# An antibody Fv against a RelE/ParE family toxin

The target is a type II toxin-antitoxin system RelE/ParE family toxin from Sphingomonadales.

Target sequence: MASVIWRQEALDELDAIIVYIKGFDPSAAVKTGGRLIALGQSLVDFPRRGRPMGDGLRELTSVPPYIIRYHVVDEAVHILSVRHGARLLD

Starting Fv, numbered sequentially along each chain: VH: QVQLVQSGAEVKKPGASVKVSCKASGYTFTKYYMNWMRQAPGQGLEWMGWISPYNGYTKYADKFQGRVTFTLDTSISTAYMELSRLRSDDTAVYYCARNNYILGNAFDYWGQGTLVTVSS VL: DVVMTQSPLSLPVTLGQPASISCRSSQSLSFWILEPNLHWYLQKPGQSPQLLIYKVSNRFSGVPDRFSGSGSGTDFTLKISRVEAEDVGVYYCMQRLFSPKTFGQGTKLEIK

Modelled complex:
């Protein structure tokens, strides 16, 4: 089993997503935030389940339109970013 | 041992800018975000933002957006905070602190503080 | 902004007696299975802040076991089982989950 560490940038991006959605629908903000957190935390049991992206990066895409990118270092999962899929990164 | 050493006290006039340095030692500089806080005389702590030595990204608290700039020089393991258009209510002790992501992003080590006094 | 409200703001304590500091957040810091990023700092007179407790209840390296933290949701507590002279200073809680990161207003502990 791996530990899951949310890096500061990823937490700030998650907060920005929740704040954005709250402006339309506060309950949807809580639901989407909860799904994204649960998705990242699911890596405790299966740290390499995400799609490989090269250079050790992996993605989780099951809460569209958001993409979680992470890598595994020293038996720990580091959640690096949470971003809208329309803002694609190489 | 982790150490953050800040530049010395500064006295500035309103409208000027100040640049405070924070030199890190005892750890891999690029692995930990640097955060900046300030504390006005007799007041509590106020978070100003962070900079990533890894990728150069910054986050500024809305209150300081447009007046503050964080930079760094990784070759000498040093972070900088520049605050422009100074006002008397910017008089404060400014702190850098290391963000430790393993400790729930707590600030585990702090610089000694830099007093910036803004007066006419 | 998440407001962190500390109580009391001034805490005179007799040496050797227990002390308790409350910190309340305006928004729950418990979000699903994430541990609250709620931390406690001590600023001794004339010094910069130092980390005491991270993630609610974990003592930072070198912090004596007379310090303990507890709480969840919106309500958090720092306890000192037996106050010593070196414990004098201002105690801050801080939340790190939501932006901007916010501190409580501080609790000044003094020996009476």
């Amino acid at each position: 089993m791996a530990s899951v560490i949310w890096r500061q940038e990823a937490l700030d991006e998650l907060d920005a997503i929740i704040v954005y959605i709250k402006g339309f629908d506060p309950s949807a903000a809580v639901k989407t935030g909860g799904r994204l957190i649960a998705l990242g935390q699911s890596l405790v049991d299966f740290p390499r389940r995400g799609r490989p992206m090269g250079d050790g990066l992996r993605e989780l895409t099951s809460v569209p339109p958001y993409i979680i990118r992470y890598h595994v270092v020293d038996e720990a999962v580091h959640i690096l970013s949470v971003r809208h899929g329309a803002r694609l990164l190489d | 041992q982790v150490q953050l050493v800040q530049s010395g006290a500064e006295v500035k006039k309103p409208g000027a800018s100040v640049k405070v340095s924070c030199k890190a030692s005892g750890y891999t500089f690029t692995k930990y975000y640097m955060n900046w806080m300030r504390q006005a005389p007799g007041q509590g702590l106020e978070w100003m933002g962070w900079i990533s030595p890894y990728n150069g990204y910054t986050k500024y608290a809305d209150k300081f957006q447009g007046r503050v700039t964080f930079t760094l020089d990784t070759s000498i393991s040093t972070a900088y905070m520049e605050l422009s258009r100074l006002r008397s209510d910017d008089t404060a002790v400014y702190y850098c602190a290391r963000n430790n992501y393993i400790l729930g992003n707590a600030f585990d080590y702090w610089g000694q503080g830099t007093l910036v006094t803004v007066s006419s | 902004d998440v407001v962190m409200t500390q109580s009391p703001l001034s805490l005179p304590v007799t040496l050797g007696q227990p002390a308790s500091i409350s910190c309340r957040s305006s928004q729950s810091l418990s979000f699903w299975i994430l541990e609250p990023n709620l931390h406690w700092y001590l600023q001794k007179p004339g010094q910069s802040p130092q980390l005491l407790i991270y993630k609610v209840s974990n003592r930072f390296s070198g912090v004596p076991d007379r310090f303990s933290g507890s709480g969840s949701g919106t309500d958090f507590t720092l306890k000192i089982s037996r106050v010593e002279a070196e414990d004098v200073g201002v105690y801050y809680c801080m939340q790190r989950l939501f932006s901007p990161k916010t501190f409580g207003q501080g609790t000044k502990l003094e020996i009476k």

Every structure and binding outcome here comes from computation rather than experiment.

## The target's first strand and helix

Heavy Tyr101 rests against target Ile5, Arg7 and His78. Does heavy Y101R loosen the binder's hold?

Prediction: Yes, the hold is reduced, and the starting design remains the running best. The variant has no reliable pose, perhaps because it brings a positive charge close to target Arg7.

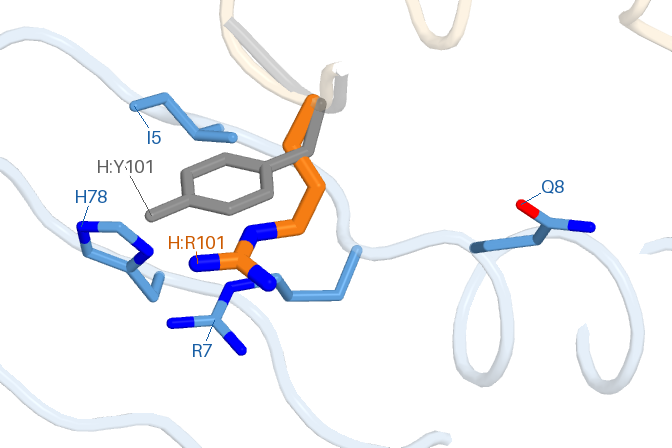
Heavy Y101R overlaid on the earlier pose, with the old side chain gray, the new one orange, and target Ile5, Arg7, Gln8 and His78 blue. These views use one predicted model apiece and draw its polar contacts as dashes; the text goes by what most predictions agree on, which may be fewer bonds.

Heavy Lys59 only grazes target Asp12. What does heavy K59D do to binding?

Prediction: It impairs binding, and the new contacts are uncertain. An aspartate may be repelled by this acidic stretch of the target.

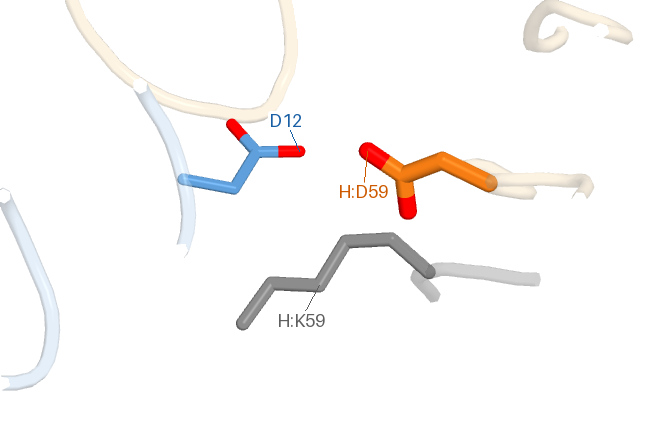
Heavy K59D beside target Asp12.

Heavy Trp50 lies against target Gln8, Glu9 and Asp12, hydrogen-bonding to the last. Heavy Tyr57 meets target Glu9, heavy Ile102 brushes Ile5, and light Leu34 sits against Trp6, Ile37 and Gln41. Does heavy W50Q/Y57D/I102F with light L34W improve or spoil binding?

Prediction: It spoils binding, leaving no dependable pose. Losing the heavy Trp50 ring or putting an acid near target Glu9 could contribute, but the effects cannot be separated.

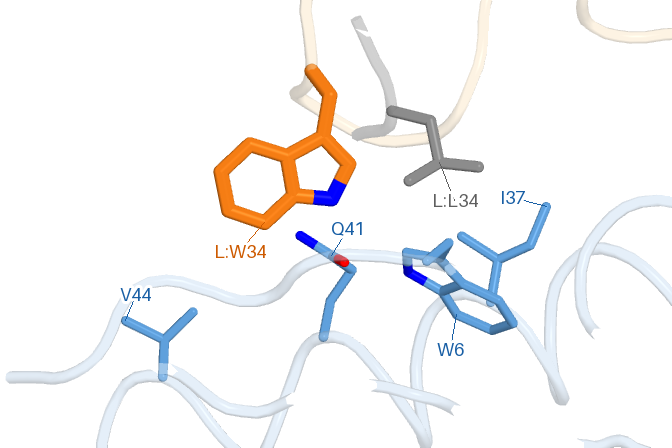
Light L34W overlaid on the earlier pose, with target Trp6, Ile37, Gln41 and Val44.

Heavy Asn35 makes only marginal contact with target Gln8. How does heavy N35K alter the interaction?

Prediction: The interaction is diminished. No trustworthy structure shows why, though a long, charged lysine may be hard to accommodate here.

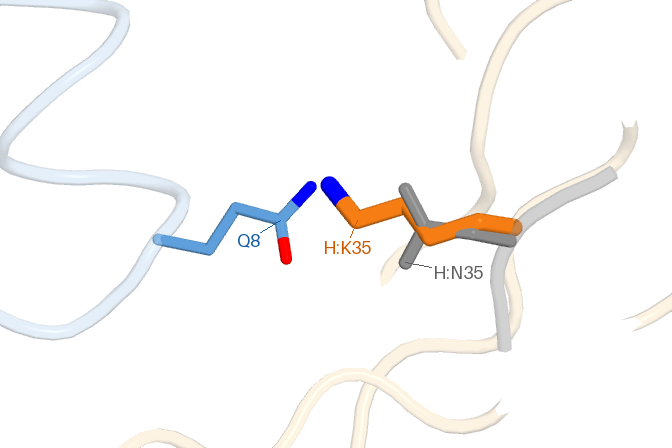
Heavy N35K overlaid on the earlier pose, near target Gln8.

## The loops around target Gln8 and Ile37

Heavy Asn35 and Asn99 graze target Gln8, light Trp32 covers target Gly34, and light Lys101 forms a salt bridge with target Asp12. Does heavy N35T/N99R with light W32S/K101H weaken the hold?

Prediction: Yes, the hold weakens, and the binder's placement is unclear. Crowding near target Gln8 or lost packing over Gly34 might be responsible.

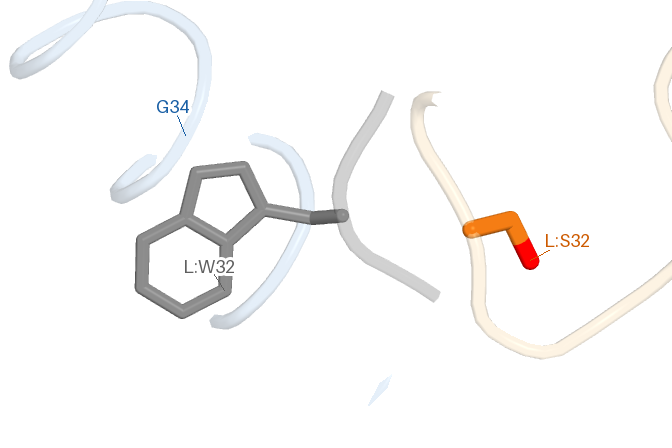
Light W32S overlaid on the earlier pose, near target Gly34.

Heavy Tyr57 contacts target Glu9, and heavy Tyr101 meets Ile5, Arg7 and His78. Light Leu34 sits against target Trp6, Ile37 and Gln41, while light Leu97 skims Leu11. What does heavy Y57W/Y101T with light L34F/L97K do to binding?

Prediction: It impairs binding, with no convincing pose. Possible causes include removing the ring at heavy 101 and placing a charge near the nonpolar target Leu11.

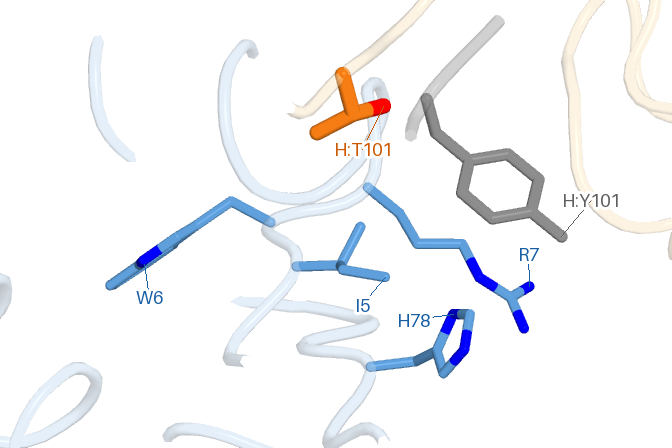
Heavy Y101T with target Ile5, Trp6, Arg7 and His78.

Heavy Asn55, heavy Asn99 and light Gln27 just reach target Glu9, Gln8 and Lys22, respectively, and light Ile33 leans on target Gln41. Does heavy N55Y/N99S with light Q27Y/I33T help or harm binding?

Prediction: It harms binding. The variant cannot be placed reliably, and the mostly faint original contacts do not explain the loss.

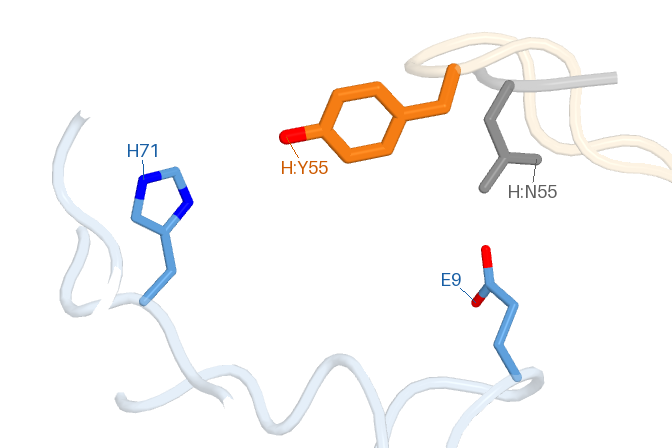
Heavy N55Y with target Glu9 and His71.

Heavy Asn105 hydrogen-bonds to the backbone of target Trp6. How does heavy N105D change the interaction?

Prediction: The interaction weakens, and its geometry is uncertain. Aspartate keeps asparagine's shape but trades a hydrogen-bond donor for a charge, suggesting that the neutral amide matters.

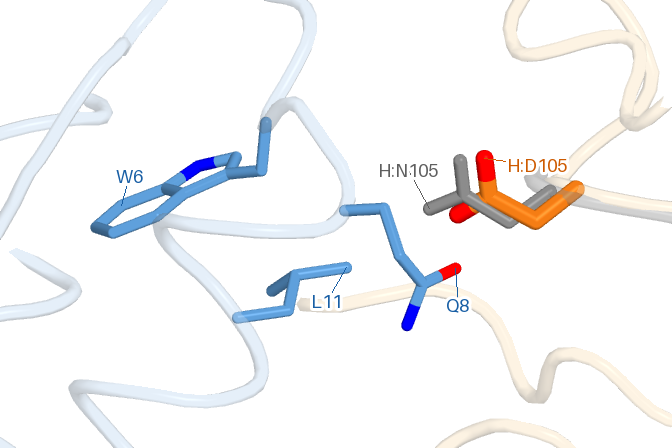
Heavy N105D with target Trp6, Gln8 and Leu11.

Heavy Asn55 brushes target Glu9, and light Phe31 nestles among target Ile18, Val30, Gly33, Gly34 and Ile37. Light Ile33 meets target Gln41, and light Lys101 pairs with Asp12. Does heavy N55K with light F31Y/I33P/K101R reduce the hold?

Prediction: Yes, the hold is reduced, so the starting design is still the running best. No reliable pose emerges. Proline might distort the light-chain loop, or tyrosine's hydroxyl might suit the nonpolar patch poorly.

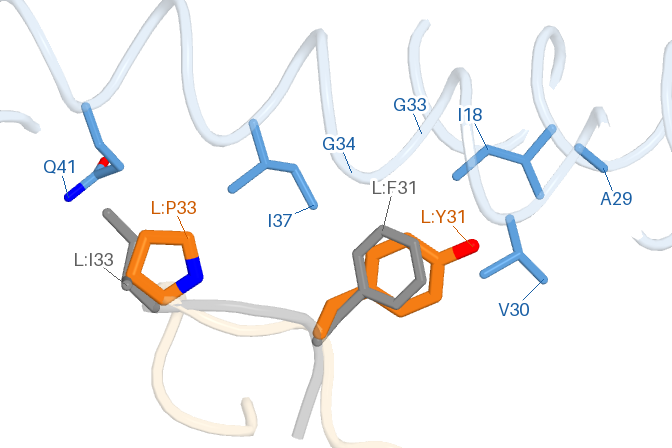
Light F31Y/I33P with target residues including Ile18, Val30, Gly34, Ile37 and Gln41.

## CDR-H3 along the target's first strand

Heavy Tyr101 lies against target Ile5, Arg7 and His78. What does heavy Y101H do to binding?

Prediction: It enhances binding, and this variant becomes the running best. Histidine keeps the contacts with target Ile5 and Arg7 but gives up His78. Light Trp32 takes over from light Phe31 against target Gly33, and light Ser99 loses its backbone hydrogen bond to target Asp15. These shifts do not clearly explain the gain, although a compact, mostly neutral ring may fit better than tyrosine or arginine.

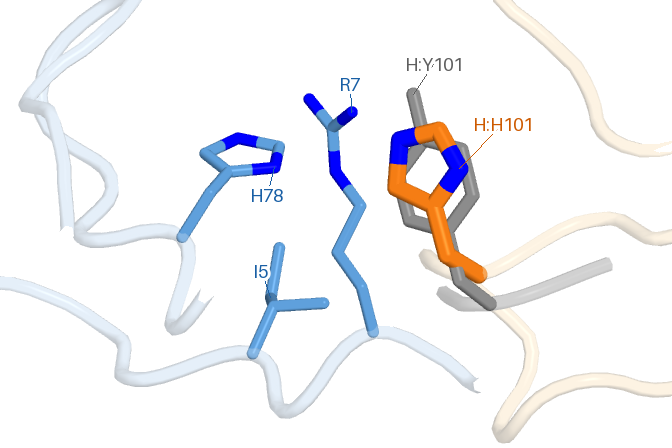
Heavy Y101H with target Ile5, Arg7 and His78.

In the running best, heavy Asn105 hydrogen-bonds to the target Trp6 backbone and rests against Gln8. Does heavy N105Q improve or spoil binding?

Prediction: It spoils binding badly, and no dependable pose remains. Glutamine retains the amide but extends it by a carbon. Together with heavy N105D, this suggests that both reach and chemistry matter here.

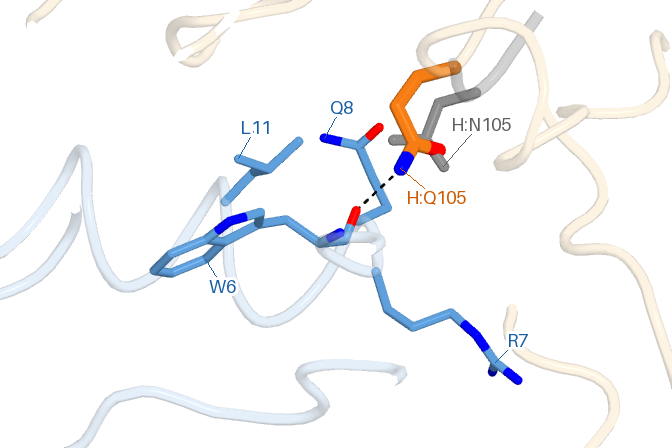
Heavy N105Q with target Trp6, Arg7, Gln8 and Leu11.

## CDR-H2 and the light-chain loops

Heavy Ser52 has no consistent target contact, and heavy Tyr57 now only skims target Glu9 and Arg83. Light Phe98 grazes target Asp15, while light Lys101 lies against Gln8 and forms a salt bridge with Asp12. How does heavy S52N/Y57R with light F98Y/K101H alter the interaction?

Prediction: The interaction is greatly enhanced, and all four substitutions enter the running best. Heavy Asn52 hydrogen-bonds to target Glu9, and heavy Arg57 forms salt bridges with Glu9 and Glu13, despite the like charge of nearby target Arg83. Light His101 hydrogen-bonds to target Gln8 and Asp12, while light Tyr98 still hardly reaches Asp15. Target Gln8 gains hydrogen bonds with heavy Asn105 and the light Arg96 backbone, and the light Ser99 bond to target Asp15 returns.

A better polar match to the acidic helix probably helps, but no substitution can take sole credit. Light K101H also appears in an earlier variant with weaker predicted binding.

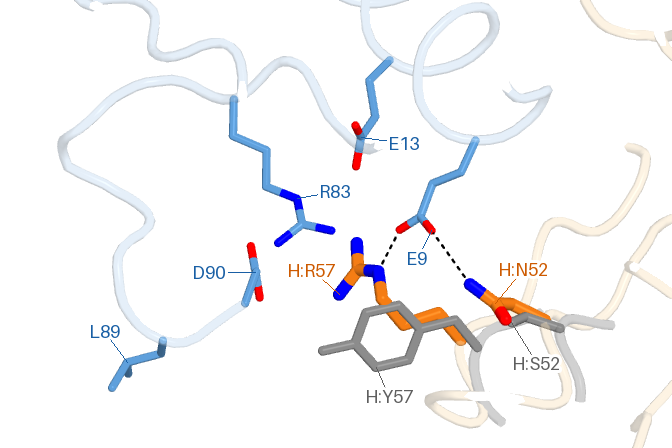
Heavy S52N/Y57R with target Glu9, Glu13, Arg83, Leu89 and Asp90.

Heavy Tyr33 presses against target Gln8 and Glu9, and heavy Asn52 hydrogen-bonds to Glu9. Light Leu34 contacts target Trp6, Ile37 and Gln41, and light His101 hydrogen-bonds to Gln8 and Asp12. Does heavy Y33I/N52S with light L34F/H101R loosen the hold?

Prediction: Yes, the hold is sharply reduced and the pose uncertain. Disrupting the hydrogen-bond network is a plausible cause, though extra bulk at light 34 could also contribute.

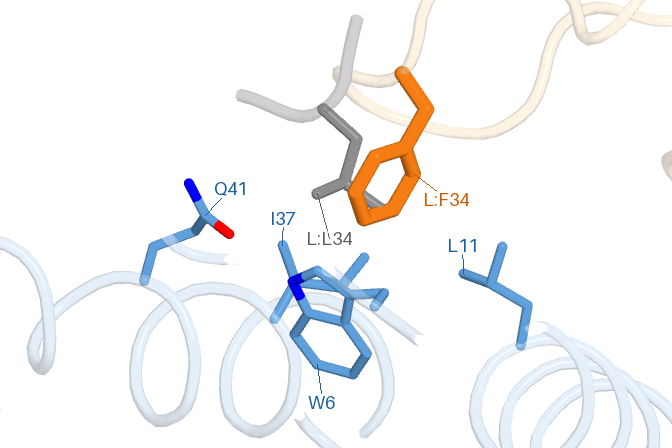
Light L34F with target Trp6, Leu11, Ile37 and Gln41.

Heavy Arg57 pairs with target Glu9 and Glu13, close to Arg83. Light Arg96 contacts and hydrogen-bonds to target Gln8, light Tyr98 brushes Asp15, and light His101 bonds to Gln8 and Asp12. What does heavy R57L with light R96I/Y98R/H101I do to binding?

Prediction: It impairs binding, so the running best stands. Heavy Leu57 merely skims target Glu9 and Arg83. Light Ile96 rests against target Gln8, which light Ile101 scarcely reaches. Light Arg98 gains a salt bridge with target Asp15, and heavy Trp50 gains contact with Asp12. Heavy Asn35 and Asn99 now hydrogen-bond to target Gln8 in place of heavy Asn105. These gains apparently fail to offset the polar contacts lost.

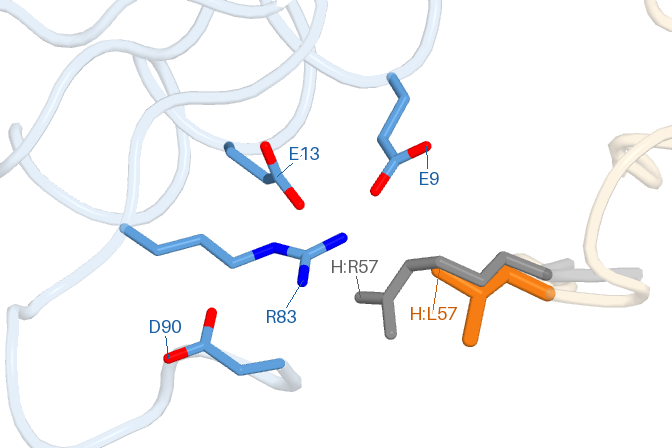
Heavy R57L with target Glu9, Glu13, Arg83 and Asp90.

Heavy Asn55 grazes target Glu9, and light Phe31 now lies against target Leu14, Ile18 and Ile37. Light Ile33 meets target Gln41, and light Asn37 just reaches Leu11. Does heavy N55R with light F31L/I33L/N37Y improve or spoil binding?

Prediction: It improves binding, and the variant becomes the running best. Light Tyr37 settles against target Leu11, and light Leu33 spans Ala38 and Gln41. Light Leu31 keeps only target Ile37, and light Leu34 loses Gln41. Heavy Arg55 sits near the like-charged target Arg83, while heavy Arg57 gains packing against Glu9. The redistributed packing may outweigh that repulsion, but the individual contributions are unknown.

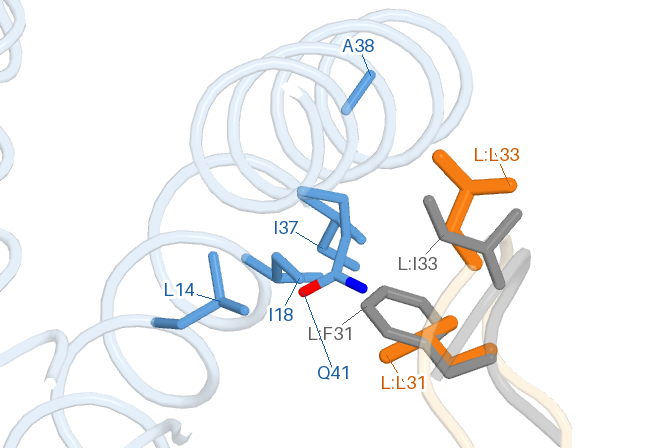
Light F31L/I33L with target Leu14, Ile18, Ile37, Ala38 and Gln41.

## The whole interface

The overall best carries heavy S52N/N55R/Y57R/Y101H and light F31L/I33L/N37Y/F98Y/K101H. Its interface is modelled with confidence, and it is predicted to bind far better than the starting design.

Final sequence: VH: QVQLVQSGAEVKKPGASVKVSCKASGYTFTKYYMNWMRQAPGQGLEWMGWINPYRGRTKYADKFQGRVTFTLDTSISTAYMELSRLRSDDTAVYYCARNNHILGNAFDYWGQGTLVTVSS VL: DVVMTQSPLSLPVTLGQPASISCRSSQSLSLWLLEPYLHWYLQKPGQSPQLLIYKVSNRFSGVPDRFSGSGSGTDFTLKISRVEAEDVGVYYCMQRLYSPHTFGQGTKLEIK

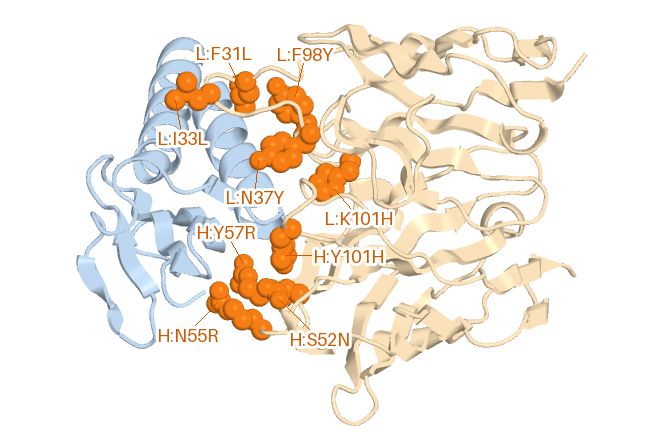
The final complex, with the target pale blue, the binder pale orange, and side chains that differ from the start as orange spheres.

Along the target's acidic helix, the predictions favor hydrogen-bonding groups and well-placed positive charge: heavy Asn52 at Glu9, heavy Arg57 at Glu9 and Glu13, light Arg96 at Gln8, and light His101 at Gln8 and Asp12. The aromatic heavy Tyr33 and Trp50 add both packing and hydrogen bonds. Around target Trp6, Leu11 and Ile37, they favor hydrophobic packing by light Leu31, Trp32, Leu33, Leu34 and Tyr37. These preferences rest on combined substitutions, whereas single substitutions support histidine at heavy 101 and asparagine at heavy 105.

The predictions disfavor arginine at heavy 101, lysine at heavy 35, aspartate at heavy 59, and even close relatives of asparagine at heavy 105. Less certainly, they argue against aromatic bulk at light 34 and against nonpolar replacements for the polar partners of target Gln8, Glu9 and Asp12.